A minibinder at the loops of a halobacterial blue copper protein

The starting design, a 78-residue minibinder, laid a three-stranded face against a patch formed mostly by loops on its target, a blue (type 1) copper domain-containing protein from Halobacteria. All structures here were predicted, and every outcome was computed from them rather than measured.

Target sequence: MNRRRFLATSAAFATASIAGCTGGNGNNEGTEPGDGGQNENGGSEADATVTAVDVTFDPIRLEVEPGTTVEWVNEDDFAHDVTSEQFHDAAADWDVAKDLPAGATVSNTFDSEGIYEYYCTIHGQSNQCGVVLVGDVSLDASLPCE

Starting design: QYERFFIKLFKNNALILKDVETGKHYFFQMSAETGEILKALLESRDPSIPLTKEEVIDILKKAGFKGEVTFDGLYFQQ

Here is the predicted structure of the unmutated complex.
Amino acid sequence: MNRRRFLATSAAFATASIAGCTGGNGNNEGTEPGDGGQNENGGSEADATVTAVDVTFDPIRLEVEPGTTVEWVNEDDFAHDVTSEQFHDAAADWDVAKDLPAGATVSNTFDSEGIYEYYCTIHGQSNQCGVVLVGDVSLDASLPCE
Amino acid sequence: QYERFFIKLFKNNALILKDVETGKHYFFQMSAETGEILKALLESRDPSIPLTKEEVIDILKKAGFKGEVTFDGLYFQQ
């Protein structure tokens, strides 16, 4: 038993756009998206967000569980990137380099516990860096942008 | 006309210039000392009014930037 939940709240807006009633003709799928609270395993929406803004990553330190997909959202009107690095010996050796044009979003899924450090190569690690802390880990040292 | 730029200094002393016509941006890393002076100089200006290249050079010199300022279309640092 028991995953219970009982919130289908997001469906409320669907009724407004269920202007699908406008097609009172046989092709209306008024399917209530209705069981919004039914499926709370958390895995399907395991998003966490880092914002690239004002030449920073916000938050600089992000804590997530293994299996989380992290999204980087660029809110500046100029480009950034997300480039892996290892500033400290305790950090994971990982290999990512993702361009992040103005208004773009990129993502990475972290399946393994660890400390995953990164920076923007355009603006330099002293200005714009971050860390994703996956699982029961901590980083007691400062990052270059702190 | 001559190239004109919007200019913005961020709190980490990253200076961004954005070419009005092309939208291309240029990045300078300011020292903390230069950044504090430049912040004060920029606070007295209307940020919606772009600067000419010569005005950018002048404000940087007033803030204590000692090197030669060139606009070669690349990112560069102080």
């Amino acid at each position: 038993m028991n995953r219970r939940r009982f919130l289908a709240t997001s469906a409320a807006f669907a009724t407004a756009s269920i202007a699908g009633c406008t097609g009172g003709n046989g092709n209306n799928e008024g399917t209530e998206p209705g069981d919004g609270g039914q499926n709370e395993n958390g895995g399907s929406e395991a998003d966490a967000t880092v914002t690239a803004v004002d030449v920073t990553f916000d938050p600089i330190r992000l804590e997530v569980e293994p299996g989380t997909t992290v999204e980087w959202v660029n809110e500046d009107d100029f480009a950034h990137d997300v480039t892996s690095e290892q500033f400290h010996d305790a950090a994971a050796d990982w290999d990512v380099a993702k361009d992040l044009p103005a208004g773009a979003t990129v993502s990475n899924t972290f399946d393994s516990e660890g400390i995953y450090e990164y920076y923007c190569t355009i603006h330099g690690q002293s200005n714009q860096c971050g860390v994703v802390l996956v699982g029961d880990v901590s980083l007691d040292a400062s990052l270059p942008c702190e | 006309q001559y190239e004109r730029f919007f200019i913005k200094l961020f709190k980490n002393n990253a200076l961004i210039l954005k070419d009005v016509e092309t939208g291309k941006h240029y990045f300078f890393q300011m020292s903390a000392e230069t950044g504090e002076i430049l912040k004060a100089l920029l606070e007295s200006r209307d940020p919606s009014i772009p600067l000419t290249k010569e005005e950018v050079i002048d404000i940087l010199k007033k803030a204590g930037f000692k090197g030669e300022v060139t606009f070669d279309g690349l990112y560069f640092q102080q």

Binder residues F10, A14, I16 and H25 together covered target V55 and F78, with F10 also reaching target D54, while F27 rested on target H123. N12, K18 and Q29 supplied polar links. Throughout, residues belong to the binder unless labelled as the target's, and the template is the best design at the time, on which each variant was built.

The first variant, I16->V/F27->L, changed an isoleucine lying against target V55 and F78 and the ring on target H123. It came out behind in the prediction and had no reliable placement. Both swaps reduced nonpolar surface, which may have loosened the packing.

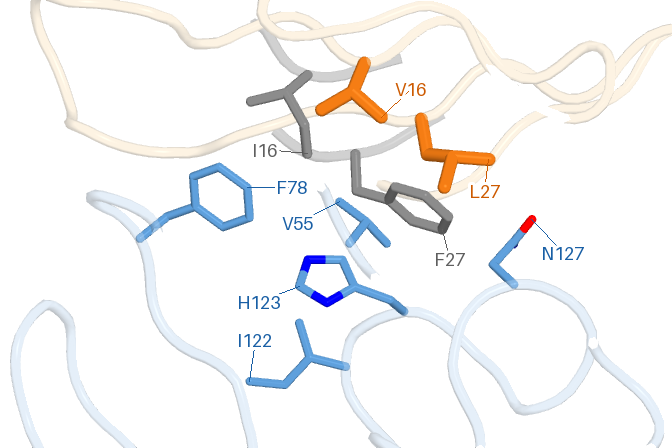
I16->V/F27->L near target V55, F78 and H123, with old side chains in gray, new ones in orange and target residues in blue. Each close-up shows one of several predicted models, with close polar atoms joined by dashes; the description keeps to bonds found in a majority of the models.

K18->V replaced the second-strand lysine that formed a salt bridge with target D77. Predicted affinity decreased, and the binder's position became uncertain. Valine is short and uncharged, so loss of the charge pair was the likely cost.

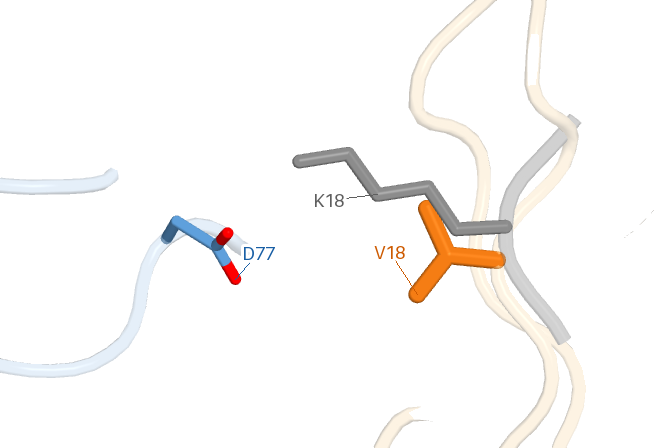
K18->V beside target D77.

F10->Y/I16->R altered two strand residues that shared target V55 and F78. The variant scored below the template, with no dependable arrangement of the complex. An added hydroxyl and a positive charge may have suited this nonpolar patch poorly, though their effects could not be separated.

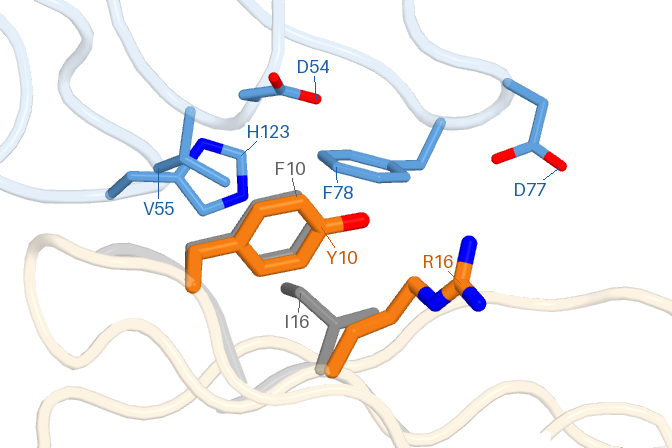
F10->Y/I16->R laid onto the template's pose, near target D54, V55, D77 and F78.

In the loop after the first strand, N12->Y exchanged an asparagine that hydrogen-bonded to the backbone of target V55. The modelled interaction got weaker, and no clear pose emerged. A bulky tyrosine probably could not reproduce the small amide's close approach to the backbone.

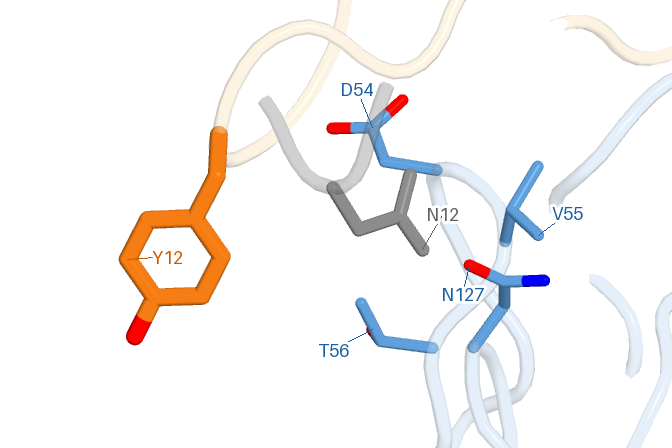
N12->Y with target D54, V55, T56 and N127.

F10->Y/H25->L changed two rings touching target F78, on the first and third strands. This variant fell far behind in the prediction and could not be placed with confidence. Leucine lacks histidine's flat, polar ring, which may have mattered, but the tyrosine could also have been responsible.

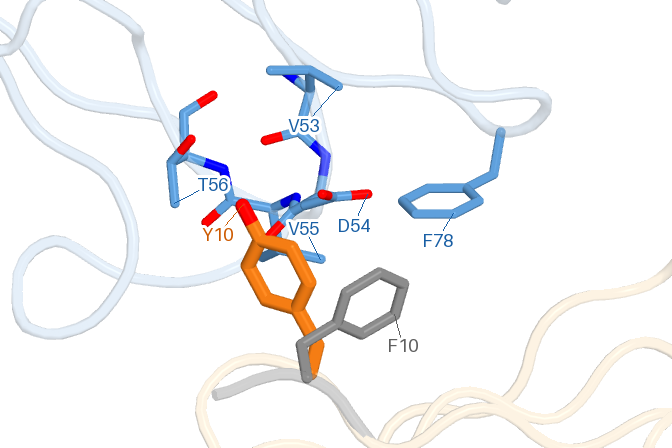
F10->Y laid onto the template's pose, among target D54, V55 and F78.

F27->H/Y75->A involved the ring on target H123 and a loop tyrosine that only grazed target I122. Predicted affinity decreased sharply, and the binding geometry was unresolved. A more polar ring at 27, the missing ring at 75, or both may have undermined this side of the interface.

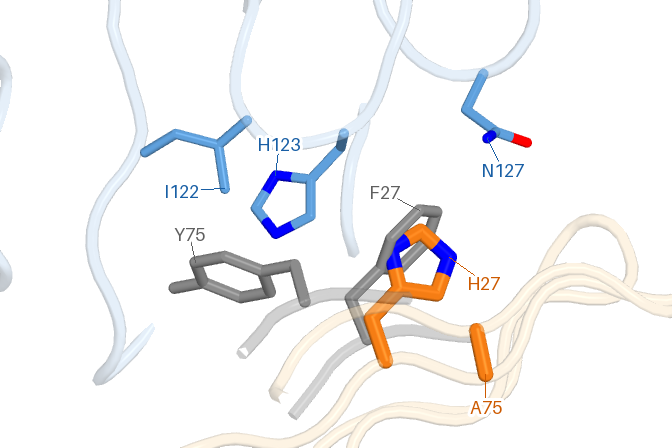
F27->H/Y75->A overlaid on the template's pose, with target I122, H123 and N127.

F10->M changed only the residue spanning target D54, V55 and F78. It was predicted to bind worse, without a settled pose. In this template, flexible methionine was apparently an inadequate substitute for the rigid ring, despite being nonpolar too.

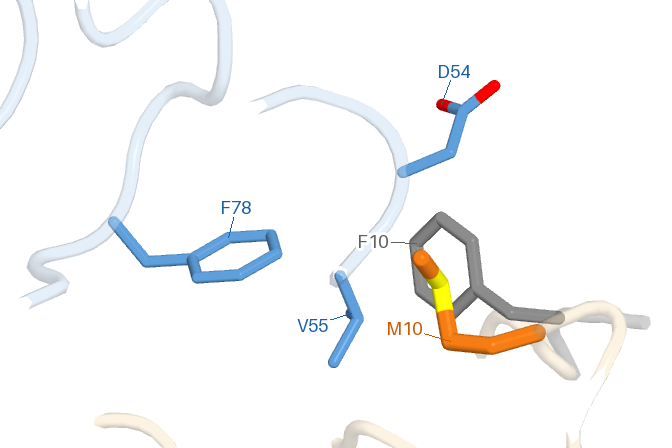
F10->M overlaid on the template's pose, facing target D54, V55 and F78.

K18->Y/F27->L/Q29->E replaced the lysine paired with target D77, the ring on target H123 and a third-strand glutamine hydrogen-bonded to target N127. The variant scored below the template, and where it sat remained unclear. Removing a positive charge and adding a negative one may have been unfavorable near the target's aspartates, although the lost ring could also have contributed.

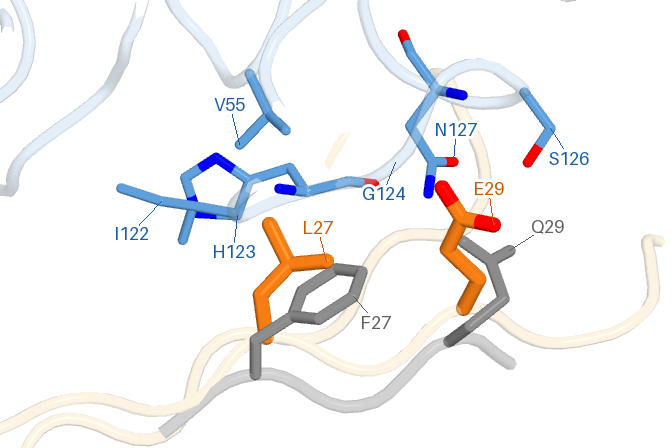
F27->L/Q29->E laid onto the template's pose, near target V55, H123 and N127.

K8->R swapped a first-strand lysine that made marginal contact with target D54. The variant came out ahead in the prediction and became the template. The binder shifted, yet arginine still only brushed target D54. Its guanidinium group suits an acidic neighbourhood, but that faint contact did not explain the gain.

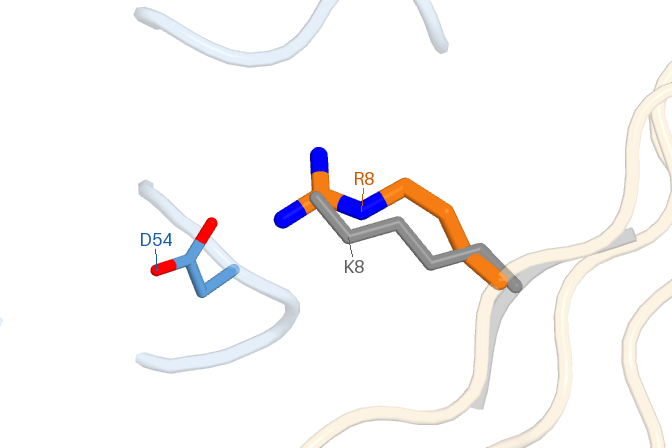
K8->R next to target D54.

With R8 in place, F10->N/N12->Q/I16->L changed the ring on target D54, V55 and F78, the amide now bonded to target V55 and N127, and the isoleucine on target F78. The modelled interaction became much weaker, and no trustworthy pose was found. Uncompensated loss of nonpolar surface, a longer amide and altered branching were all possible causes.

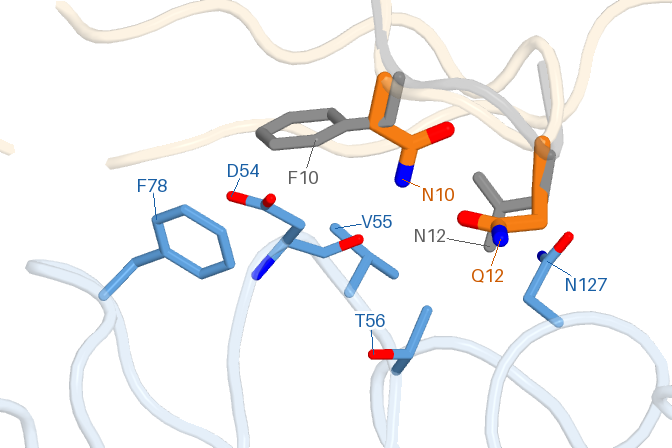
F10->N/N12->Q overlaid on the template's pose, with target D54, V55, F78 and N127.

F10->T/Q29->F exchanged the same first-strand ring and the glutamine bonded to target N127. Predicted affinity increased, and both swaps were carried forward. T10 touched only target D54, while F29 lay against target V55, H123 and N127. As the binder shifted, R8 gained a salt bridge with target D76, H25 a hydrogen bond to target D77, and F27 a contact with target V55, although N12 stopped resting against target N127. The new ring at 29 may have made up for the one removed at 10 by covering target V55 from another strand, but neither swap was tested alone.

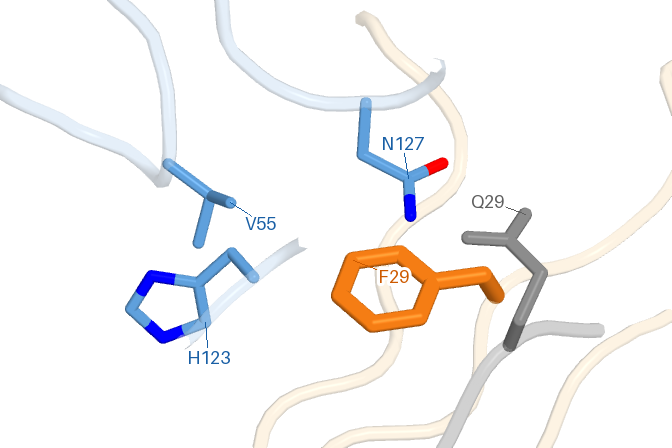
Q29->F among target V55, H123 and N127.

H25->N replaced the histidine that now hydrogen-bonded to target D77 and leaned on both target D77 and F78. This variant was predicted to bind worse. Asparagine kept only the contact with target F78, and in the shifted pose I16 lost its contact with target V55. The smaller amide probably could not span the two target residues as the imidazole ring had.

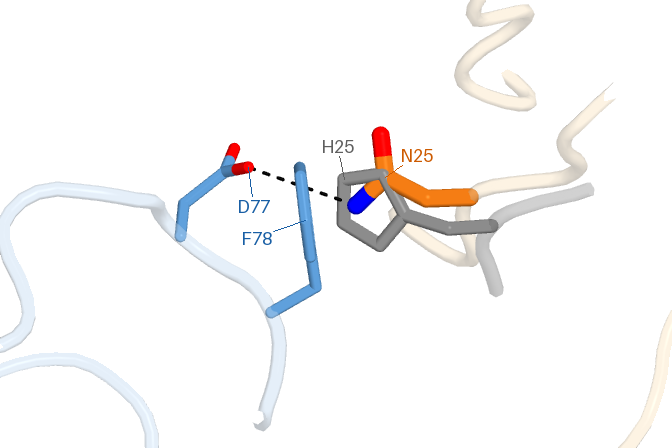
H25->N beside target D77 and F78.

I59->L/T70->S/Q77->N made conservative changes in the second helix and at two loop positions, none of which touched the target consistently. Predicted affinity was essentially unchanged, and the template was kept. The new residues made no lasting contact either, in keeping with the neutral result.

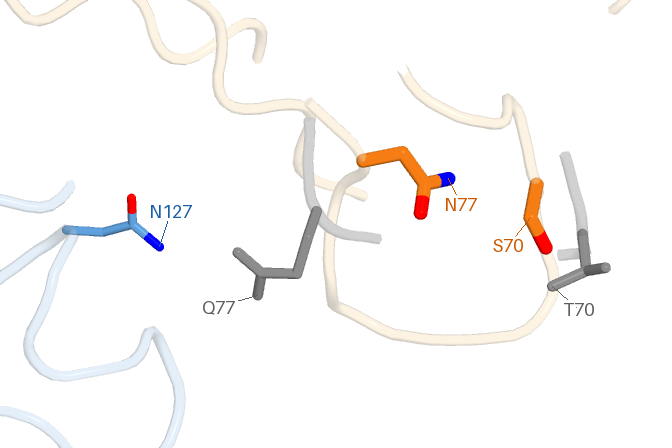
T70->S/Q77->N, shown with target N127.

E21->K/K24->D/K39->R altered charged residues in a loop, the third strand and the first helix, all without a stable target contact. The variant scored above the template and replaced it. The new side chains also stayed off the target, but the binder moved so that Y75 lay on target H123 and Q77 hydrogen-bonded to target N127, while A14 left target V55. The effect was presumably indirect, and the contacts did not reveal which swap was responsible.

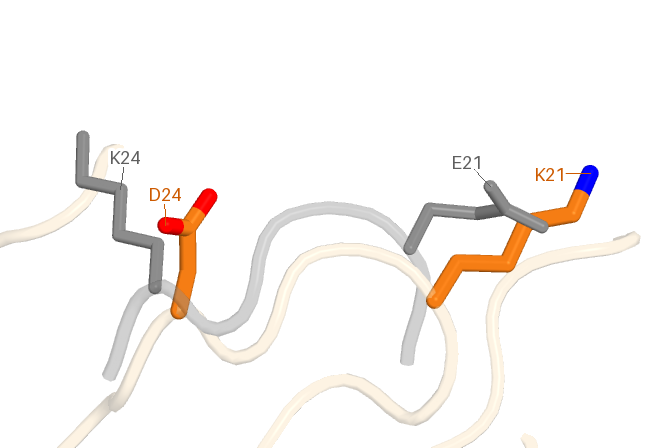
E21->K/K24->D, with no target residue near enough to be drawn.

T10->I/F29->N changed the threonine on target D54 and the ring across target V55, H123 and N127. It came out far behind in the prediction and adopted a different pose. I10 reached target D54 and V55, whereas N29 only skimmed target N127. Loss of the broad aromatic contact was a plausible cause, though the larger residue at 10 may also have displaced the binder.

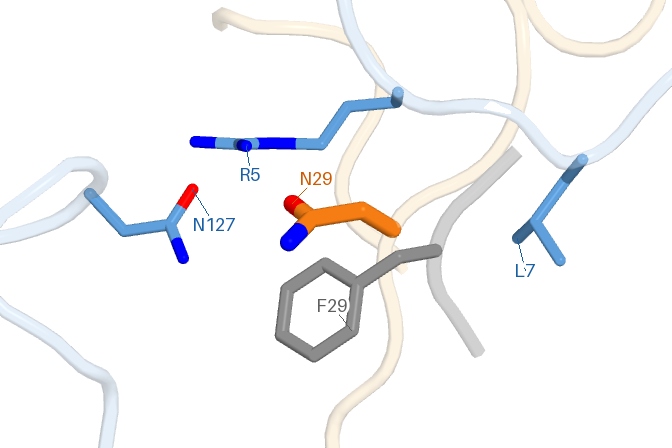
F29->N with the template laid onto the variant's pose, near target R5, L7 and N127.

K18->F swapped the lysine that still formed a salt bridge with target D77. The modelled interaction got much weaker. The binder sat differently, with the new ring against target F78. As with valine earlier, nonpolar contact apparently could not stand in for the charge pair, which may have helped to orient the binder.

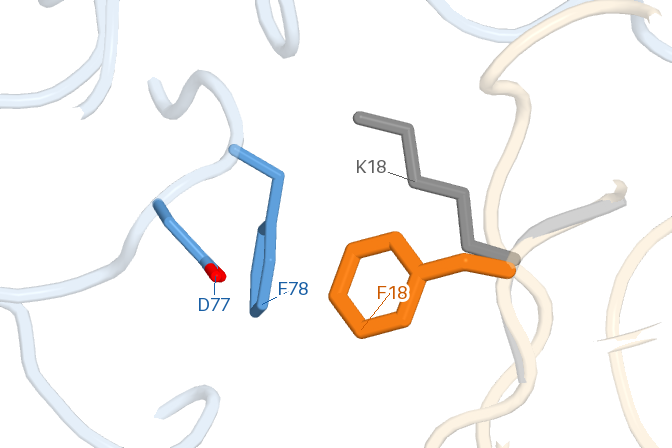
K18->F with the template laid onto the variant's pose, beside target D77 and F78.

N12->L/Y75->R changed two loop residues: the asparagine that bonded to the backbone of target V55 and touched target T56, and the tyrosine on target I122 and H123. Predicted affinity decreased. In a different pose, L12 still touched target T56, but R75 found no regular partner. Leucine's side chain cannot hydrogen-bond and arginine did not reproduce the ring's packing, so either loss may have contributed.

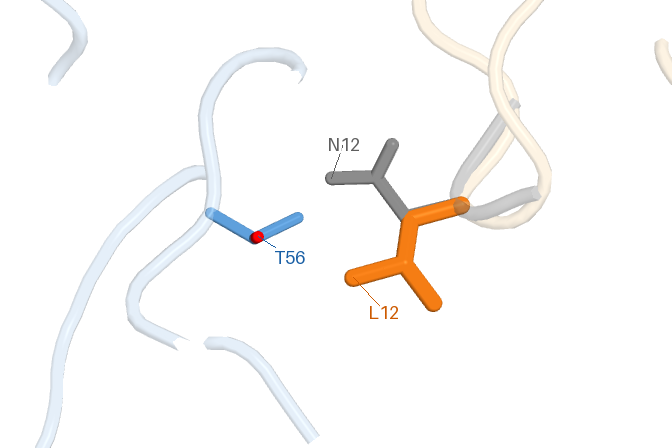
N12->L with the template laid onto the variant's pose, next to target T56.

Y75->W enlarged the loop ring lying on target I122 and H123. The variant scored about level with the template and was not carried forward. Tryptophan stayed against target H123 and hydrogen-bonded to the backbone of target I122, but the binder shifted and N12 lost its bond to the backbone of target V55. The gain and the loss may have offset each other.

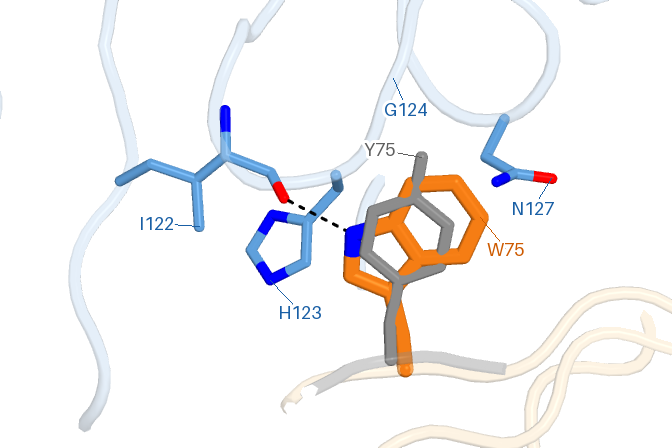
Y75->W near target I122, H123, G124 and N127.

The best design overall therefore carried K8->R/F10->T/E21->K/K24->D/Q29->F/K39->R. It was predicted to bind far better than the starting design, and its interface was modelled with confidence.

Final design: QYERFFIRLTKNNALILKDVKTGDHYFFFMSAETGEILRALLESRDPSIPLTKEEVIDILKKAGFKGEVTFDGLYFQQ

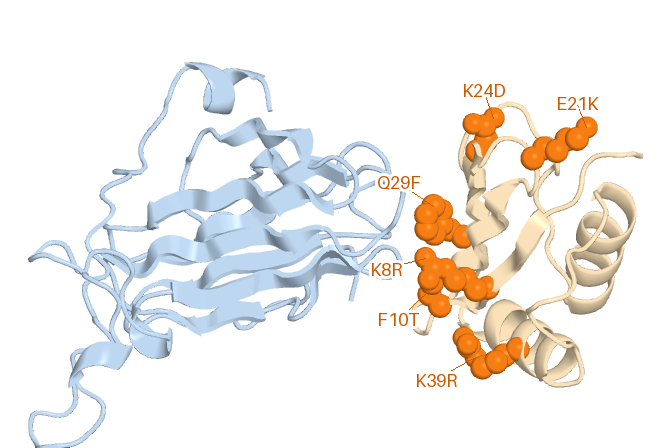
The whole final complex, with the target in pale blue, the binder in pale orange and the side chains that differ from the start as orange spheres.

Against this target, the predictions favor a nonpolar centre with a polar, positively charged edge. The centre consists of isoleucine at 16 and phenylalanines at 27 and 29, which together cover target V55, F78 and H123. An aromatic residue at 75, either tyrosine or tryptophan, extends the interface to target I122. Threonine at 10 fits against target D54, although it was only tried together with phenylalanine at 29. Along the acidic edge, the models favor arginine at 8 for target D54 and D76, lysine at 18 for target D77, and histidine at 25 to span target D77 and F78. Asparagine at 12 bonds to the backbone of target V55, and glutamine at 77 adds a bond to target N127.

The predictions argue most directly against removing the charge at 18, shrinking the histidine at 25 to asparagine, or putting a bulky ring at 12. Variants that replaced I16 or F27, or gave up the ring at 29 or 75, also scored lower, though always in combination with other swaps.